Client: The target is the UbiC transcription regulator-associated domain-containing protein from Sphingomonas: MYALYFRDLSSRESVTIHKSERLAMDELAARVRLGWLDTLGPRSLDPDVMISRYFETEPAYYSIVKISIRKRNQDI

The starting minibinder is: SRARLERVKRRVRARNRRRLRELSSPDLEVVLEEHRFSPPAEGLSDEELAREMERMLERVLAVVAEFARSGDDEPSAVVEALDD

Here is the predicted structure of the unmutated complex.
Amino acid sequence: MYALYFRDLSSRESVTIHKSERLAMDELAARVRLGWLDTLGPRSLDPDVMISRYFETEPAYYSIVKISIRKRNQDI
Amino acid sequence: SRARLERVKRRVRARNRRRLRELSSPDLEVVLEEHRFSPPAEGLSDEELAREMERMLERVLAVVAEFARSGDDEPSAVVEALDD
């Protein structure tokens, strides 16, 4: 399980929970596209390039945290 | 630098270890591992960086605690934007 922490260019924060890292990255890319500003220049079609450019700009920040929830006695 | 970031991460993990034990139970263990992140802002002191990381983790832990209590296996839930 993965949590995406996202802070946009207006310092608004959010946390979302995802079953995989890929799904967390998809949500991150969607939020970056939605909040893209013209002052950042042209938006790249490559999500990795787009994300890298967005997070060069303060106060934008993200973190993806792997969460391991281990249930004891889950043999059944 | 990487060495500085690792020192700050160790401090933050130590401070959060108690919170993680409080979220855990005899039947449930919660473990957090930072997997991917943007570079920290330049010009922050070690203490400022630690405070930013702790704030981020507090937000994450609040959502994880709520998710764990719900028992939902469909984690597409979007946490409310924390605009002040």
């Amino acid at each position: 399980m993965y949590a995406l922490y996202f802070r946009d260019l207006s310092s608004r924060e959010s946390v979302t929970i995802h079953k995989s890292e890929r799904l967390a990255m998809d949500e991150l890319a969607a939020r970056v596209r939605l909040g893209w500003l013209d002052t950042l220049g042209p938006r790249s079609l490559d999500p990795d390039v787009m994300i890298s450019r967005y997070f060069e700009t303060e106060p934008a920040y993200y973190s993806i945290v792997k969460i391991s929830i281990r249930k004891r006695n889950q043999d059944i | 630098s990487r060495a500085r970031l690792e020192r700050v991460k160790r401090r933050v993990r130590a401070r959060n270890r108690r919170r993680l034990r409080e979220l855990s139970s005899p039947d449930l263990e919660v473990v957090l591992e930072e997997h991917r992140f943007s570079p920290p802002a330049e010009g922050l002191s070690d203490e400022e960086l630690a405070r930013e990381m702790e704030r981020m983790l507090e937000r994450v832990l609040a959502v994880v605690a709520e998710f764990a209590r719900s028992g939902d296996d469909e984690p597409s839930a979007v946490v409310e934007a924390l605009d002040d």

Consultant: Every structure and outcome here comes from computation, with nothing measured at the bench.

Client: What does the first trial, Leu28Arg + Val78Phe + Ala81Gly, do?

Consultant: It is predicted to be harmless, with no gain, so the start remains the incumbent. On the binder's first strand, Arg28 keeps leucine's packing against target Ile69 but loses Lys71. On its second, Phe78 only grazes target Thr16, where valine packed, and position 81 stays peripheral.

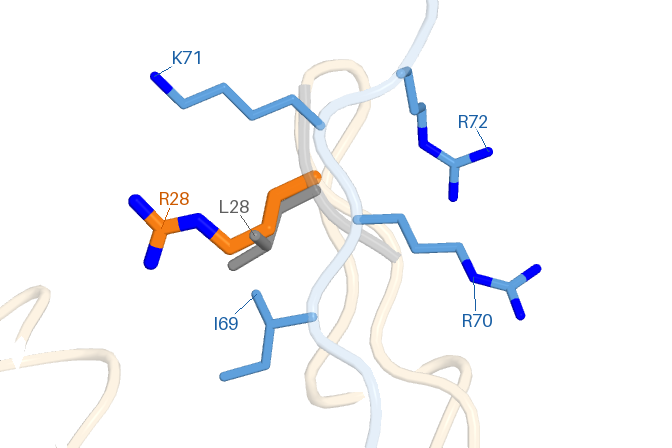
Leu28Arg near target Ile69 and Lys71, with the old side chain gray, the new one orange and target residues blue. Each close-up shows one of several predicted models, with close polar atoms joined by dashes; the text counts only contacts that most of the models share.

Client: What about Ser38Gly?

Consultant: It ranks about level and is not kept. Serine packs against target Phe55 and Tyr62 and hydrogen-bonds to Tyr62. Glycine retains only the backbone pairing with Tyr62, suggesting that the side chain is dispensable.

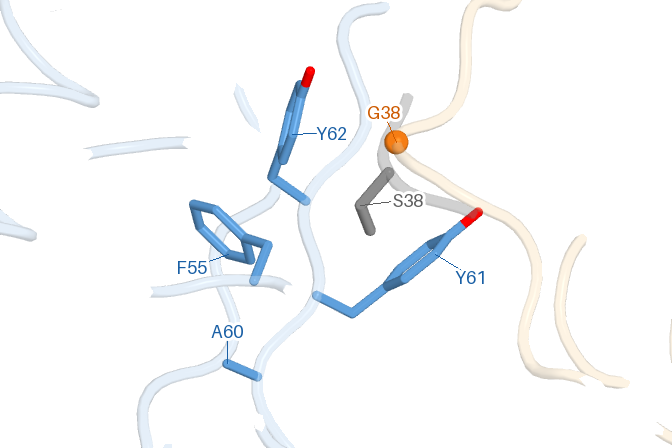
Ser38Gly beside target Phe55 and Tyr62.

Client: And His35Asn + Ala81Leu + Leu82Asn?

Consultant: The ranking holds steady, and the incumbent stays. Asn35 keeps its backbone bond to target Ile64 but gives up histidine's contacts with Tyr2, Glu21 and Lys66. Leu81 gains packing and a backbone bond with target Glu13, perhaps compensating, while Asn82 remains marginal.

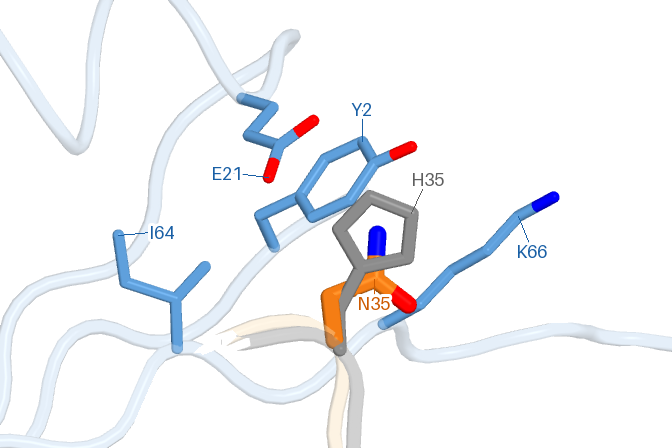
His35Asn with target Tyr2, Glu21, Ile64 and Lys66.

Client: How does Asp27His + Leu28Phe + Leu82Phe fare?

Consultant: It ranks better and becomes the incumbent. The contacts hardly change: loop residue 27 still pairs with target Arg72's backbone, 28 packs against Ile69 and Lys71, and 82 brushes Glu13. A broad aromatic ring may cover Ile69 better, but no mutation can be credited separately.

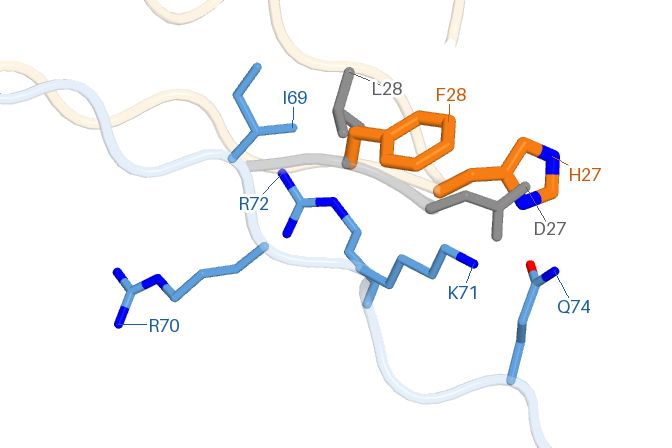
Leu28Phe and Asp27His near target Ile69, Lys71 and Arg72.

Client: What happens with Arg36Met + Glu52Asp?

Consultant: The pair is predicted to be harmful and is dropped. Met36 keeps the strand's backbone bond to target Ile64 but loses arginine's salt bridge with Glu21 and packing against Met25. Asp52, on the binder's second helix, still bridges to target Arg7, so losing the charge at 36 seems the likelier cost.

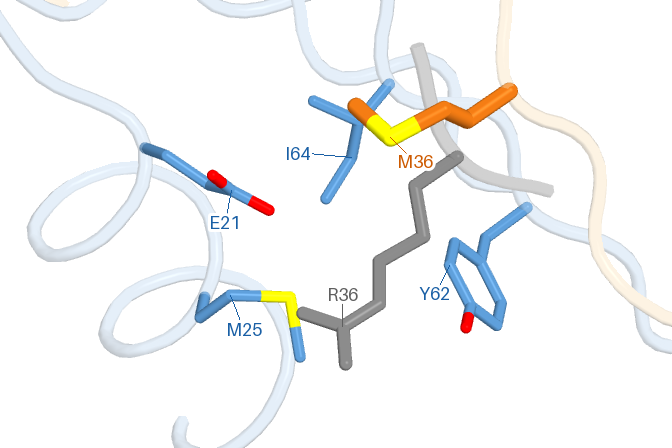
Arg36Met with target Glu21, Met25 and Ile64.

Client: What of Ser38Leu + Phe82Ala?

Consultant: Expect a weaker binder, so neither is kept. Leu38 packs against target Tyr61 and Tyr62, but its backbone bond moves from Tyr62 to Tyr61, and binder His35 loses its pairing with target Ile64. Bulk may disturb the strand here, though Ala82 also loses phenylalanine's light contacts.

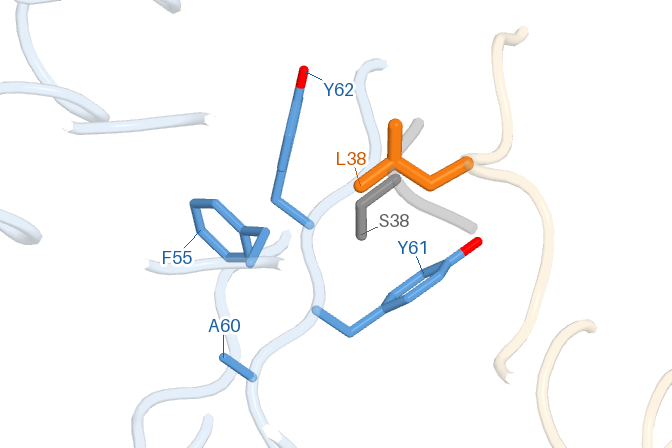
Ser38Leu beside target Phe55, Tyr61 and Tyr62.

Client: How about Glu34Lys + Phe37Tyr?

Consultant: This ranks worse, leaving the incumbent in place. Position 34 trades a hydrogen bond to target Ser63 for packing and backbone pairing with Lys66, and binder His35 again loses target Ile64. Tyr37 rests against target Ser63 as phenylalanine did. The charge reversal may shift the strand, though that is untested alone.

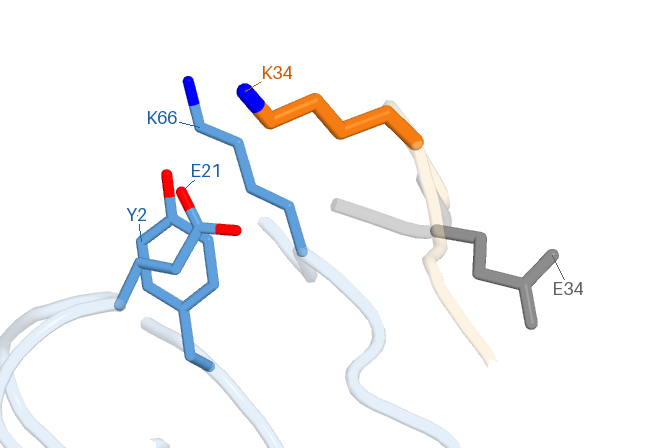
Glu34Lys near target Glu21 and Lys66, with the old binder laid onto the new pose.

Client: And His35Met alone?

Consultant: It is predicted to be helpful and is carried forward. Histidine touches target Tyr2 and Glu21 and pairs with Ile64's backbone, whereas methionine packs against Val65. A flexible, nonpolar side chain plausibly suits that hydrophobic partner. Binder Glu33 also gains contacts with target Ser68 and Arg70.

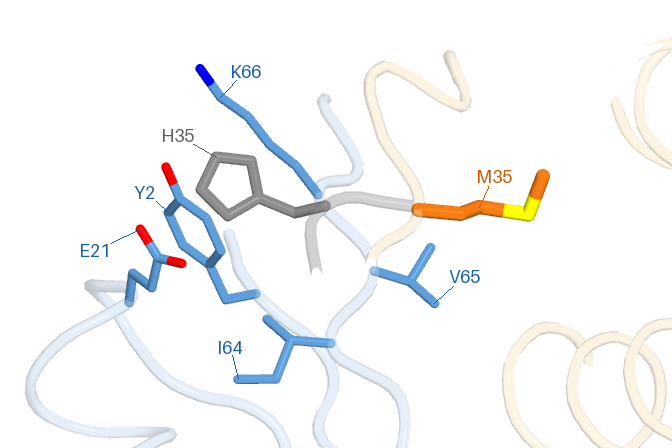
His35Met with target Tyr2, Glu21, Ile64 and Val65.

Client: What comes of Leu20Ala + His27Gly + Glu33Gly?

Consultant: It ranks below the incumbent and is discarded. Gly27 loses the backbone bond to target Arg72, perhaps because glycine loosens the loop. Gly33 keeps its pairing with target Lys66 but sheds the Ser68 and Arg70 contacts. Position 20, in the first helix, has no steady target contact either way, so any effect there is probably indirect.

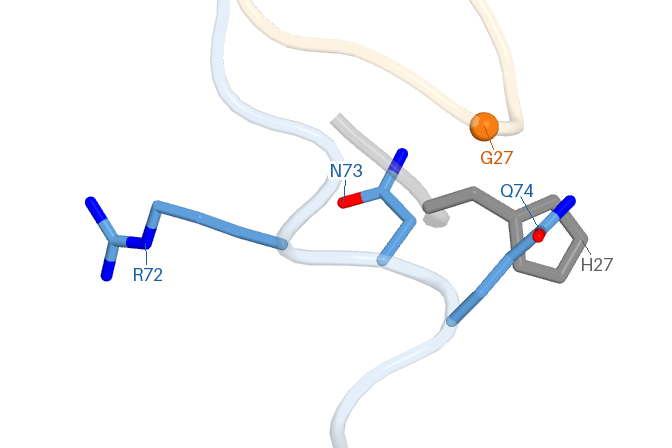
His27Gly near target Arg72, Asn73 and Gln74.

Client: What does Val30Leu + Ser38Gly give?

Consultant: An expected stronger binder, and the new incumbent. Gly38 again keeps only its backbone pairing with target Tyr62. Leu30, like valine, just skims target Ser68 and Ile69, while binder Ala68 gains packing against Ile69. Ser38Gly was neutral earlier, which points to Leu30 or the changed background, but the contacts explain little.

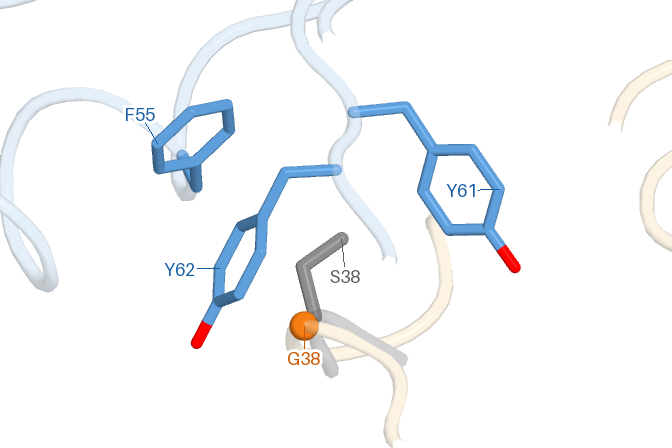
Ser38Gly with target Phe55, Tyr61 and Tyr62.

Client: And Arg36Leu + Met56Lys + Arg59His?

Consultant: It ranks far worse and is rejected. No reliable bound arrangement emerges, so the new contacts are unknown. In the incumbent, Arg36 and Arg59 form salt bridges with target Glu21 and Glu13 respectively, while helical Met56 packs against Tyr5, Ser63 and Val65. Removing both arginines while putting a charge into that packed patch could explain the fall.

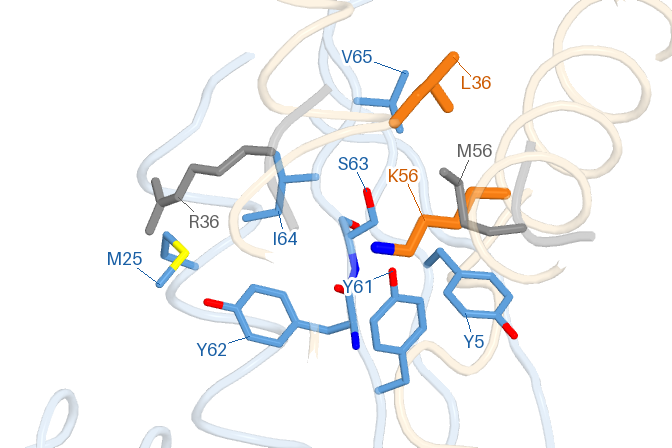
Met56Lys and Arg36Leu near target Tyr5, Met25 and Val65, with the variant laid onto the earlier design's pose.

Client: How does Glu33Gly + Pro39Leu + Gly43Arg compare?

Consultant: This set ranks better and takes over as incumbent. Gly33 again keeps only its backbone pairing with target Lys66. In the loop after the strand, Leu39 packs against target Tyr61, which proline merely grazed, and binder Pro40 and Glu52 join it. Arg43, previously a glycine out of contact, brushes target Thr57. Covering Tyr61's ring may outweigh the lost glutamate contacts.

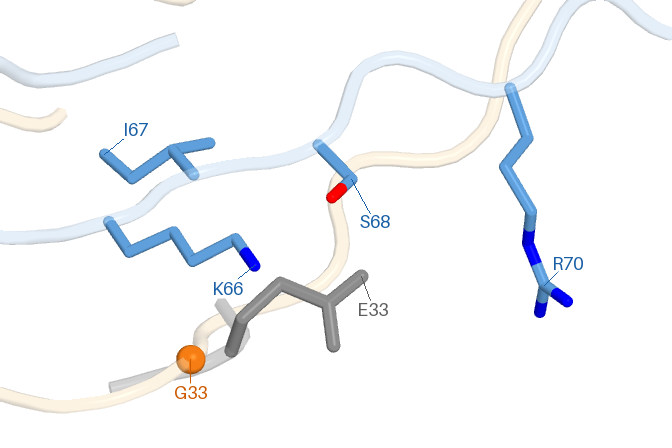
Glu33Gly with target Lys66, Ser68 and Arg70.

Client: What about Met35Arg?

Consultant: The mutation is predicted to be harmful, so methionine stays. Arginine still packs against target Val65, but binder Met56 loses target Tyr62. A charged group probably suits this hydrophobic spot poorly.

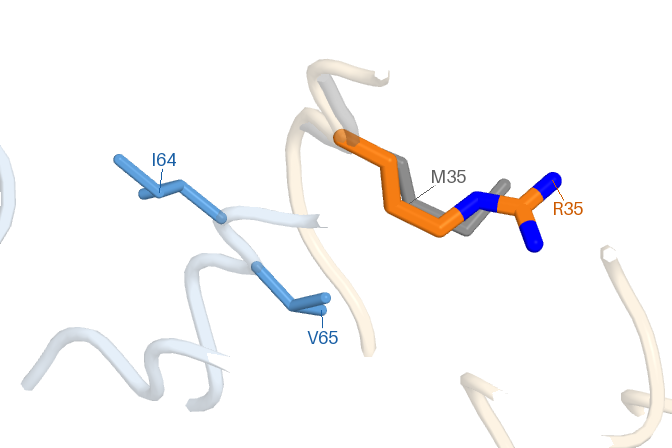
Met35Arg beside target Ile64 and Val65.

Client: And Glu80Val?

Consultant: It makes no clear difference to the ranking and is not adopted. Both residues only skim target Ser14 and Val15 from the second strand, so the side chain seems to matter little.

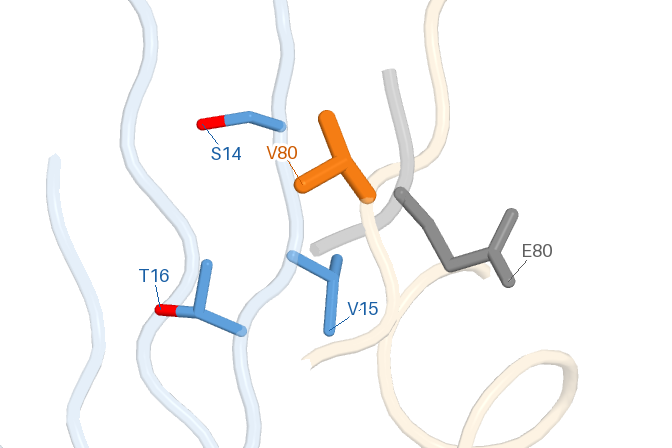
Glu80Val near target Ser14, Val15 and Thr16.

Client: What does His27Asp + Glu80Val do?

Consultant: It is predicted to be harmless but no advance, so the incumbent stands. Val80 gains a backbone bond to target Val15. Asp27 pairs with target Arg72 just as histidine does, suggesting that the backbone is what counts there.

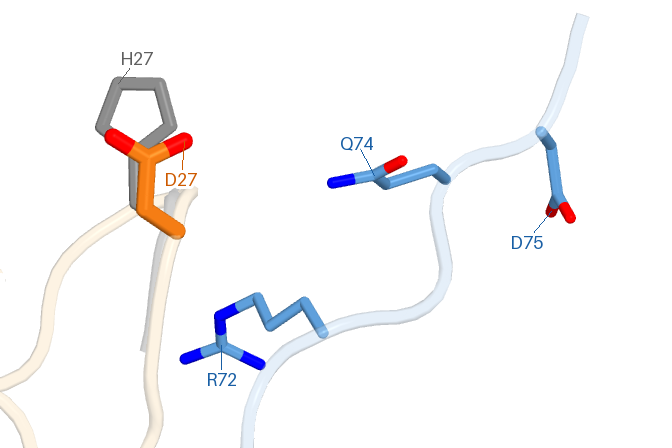
His27Asp with target Arg72, Gln74 and Asp75.

Client: How does Ser25Val + Phe28Leu + Phe37Leu fare?

Consultant: It is expected to be a weaker binder and is set aside. Loop residue Val25 loses serine's backbone bond to target Arg72. Leu28 keeps phenylalanine's contacts with target Ile69 and Arg72, while Leu37 moves from Ser63 to Tyr61. Binder Val64 also loses target Ile69, so thinner hydrophobic cover may contribute.

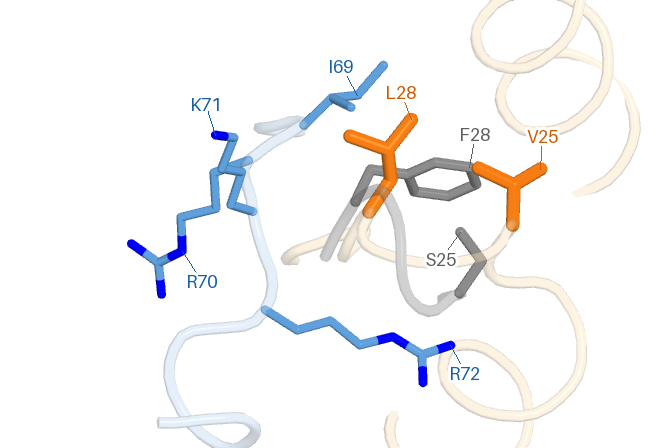
Phe28Leu and Ser25Val near target Ile69 and Arg72.

Client: Which design is best overall?

Consultant: The incumbent, which ranks far better than the start and has a confidently predicted interface. It carries Asp27His + Leu28Phe + Val30Leu + Glu33Gly + His35Met + Ser38Gly + Pro39Leu + Gly43Arg + Leu82Phe: SRARLERVKRRVRARNRRRLRELSSPHFELVLGEMRFGLPAERLSDEELAREMERMLERVLAVVAEFARSGDDEPSAVVEAFDD

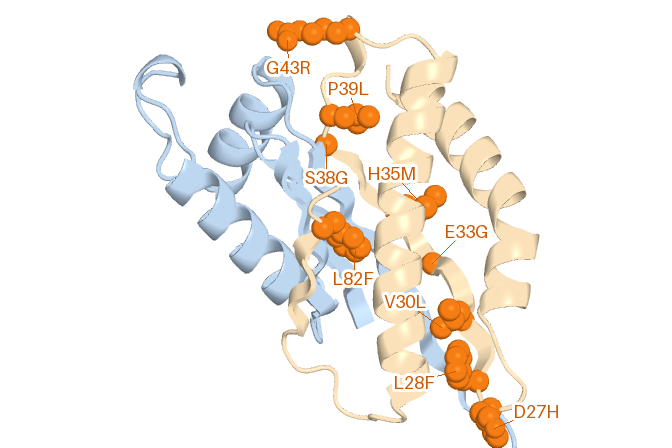
The final complex, with the target pale blue, the binder pale orange and side chains that differ from the start as orange spheres.

Client: So what does this target want from a binder?

Consultant: The predictions favor backbone pairing between binder residues 27 to 38 and the target's stretch from Arg72 back to Tyr62. Glycine is tolerated at 33 and 38, where that pairing survives without a side chain.

They also favor hydrophobic cover: binder Met35 against target Val65, Phe28 against Ile69 and Leu39 against Tyr61, although only Met35's benefit is isolated. The second helix adds Met56, Val60, Val63, Val64 and Phe67 across a surface including target Tyr5, Val15, Ile17 and Ile69. Complementary charges complete the interface, with binder Arg36 meeting target Glu21, Arg55 and Arg59 meeting Glu13, and Glu52 meeting Arg7.

Arginine at binder position 35 is disfavored. On evidence from combined mutations, also avoid replacing Arg36 with a nonpolar residue, putting lysine at 34 or 56, adding bulk at 38, or losing the loop's backbone bonds to target Arg72.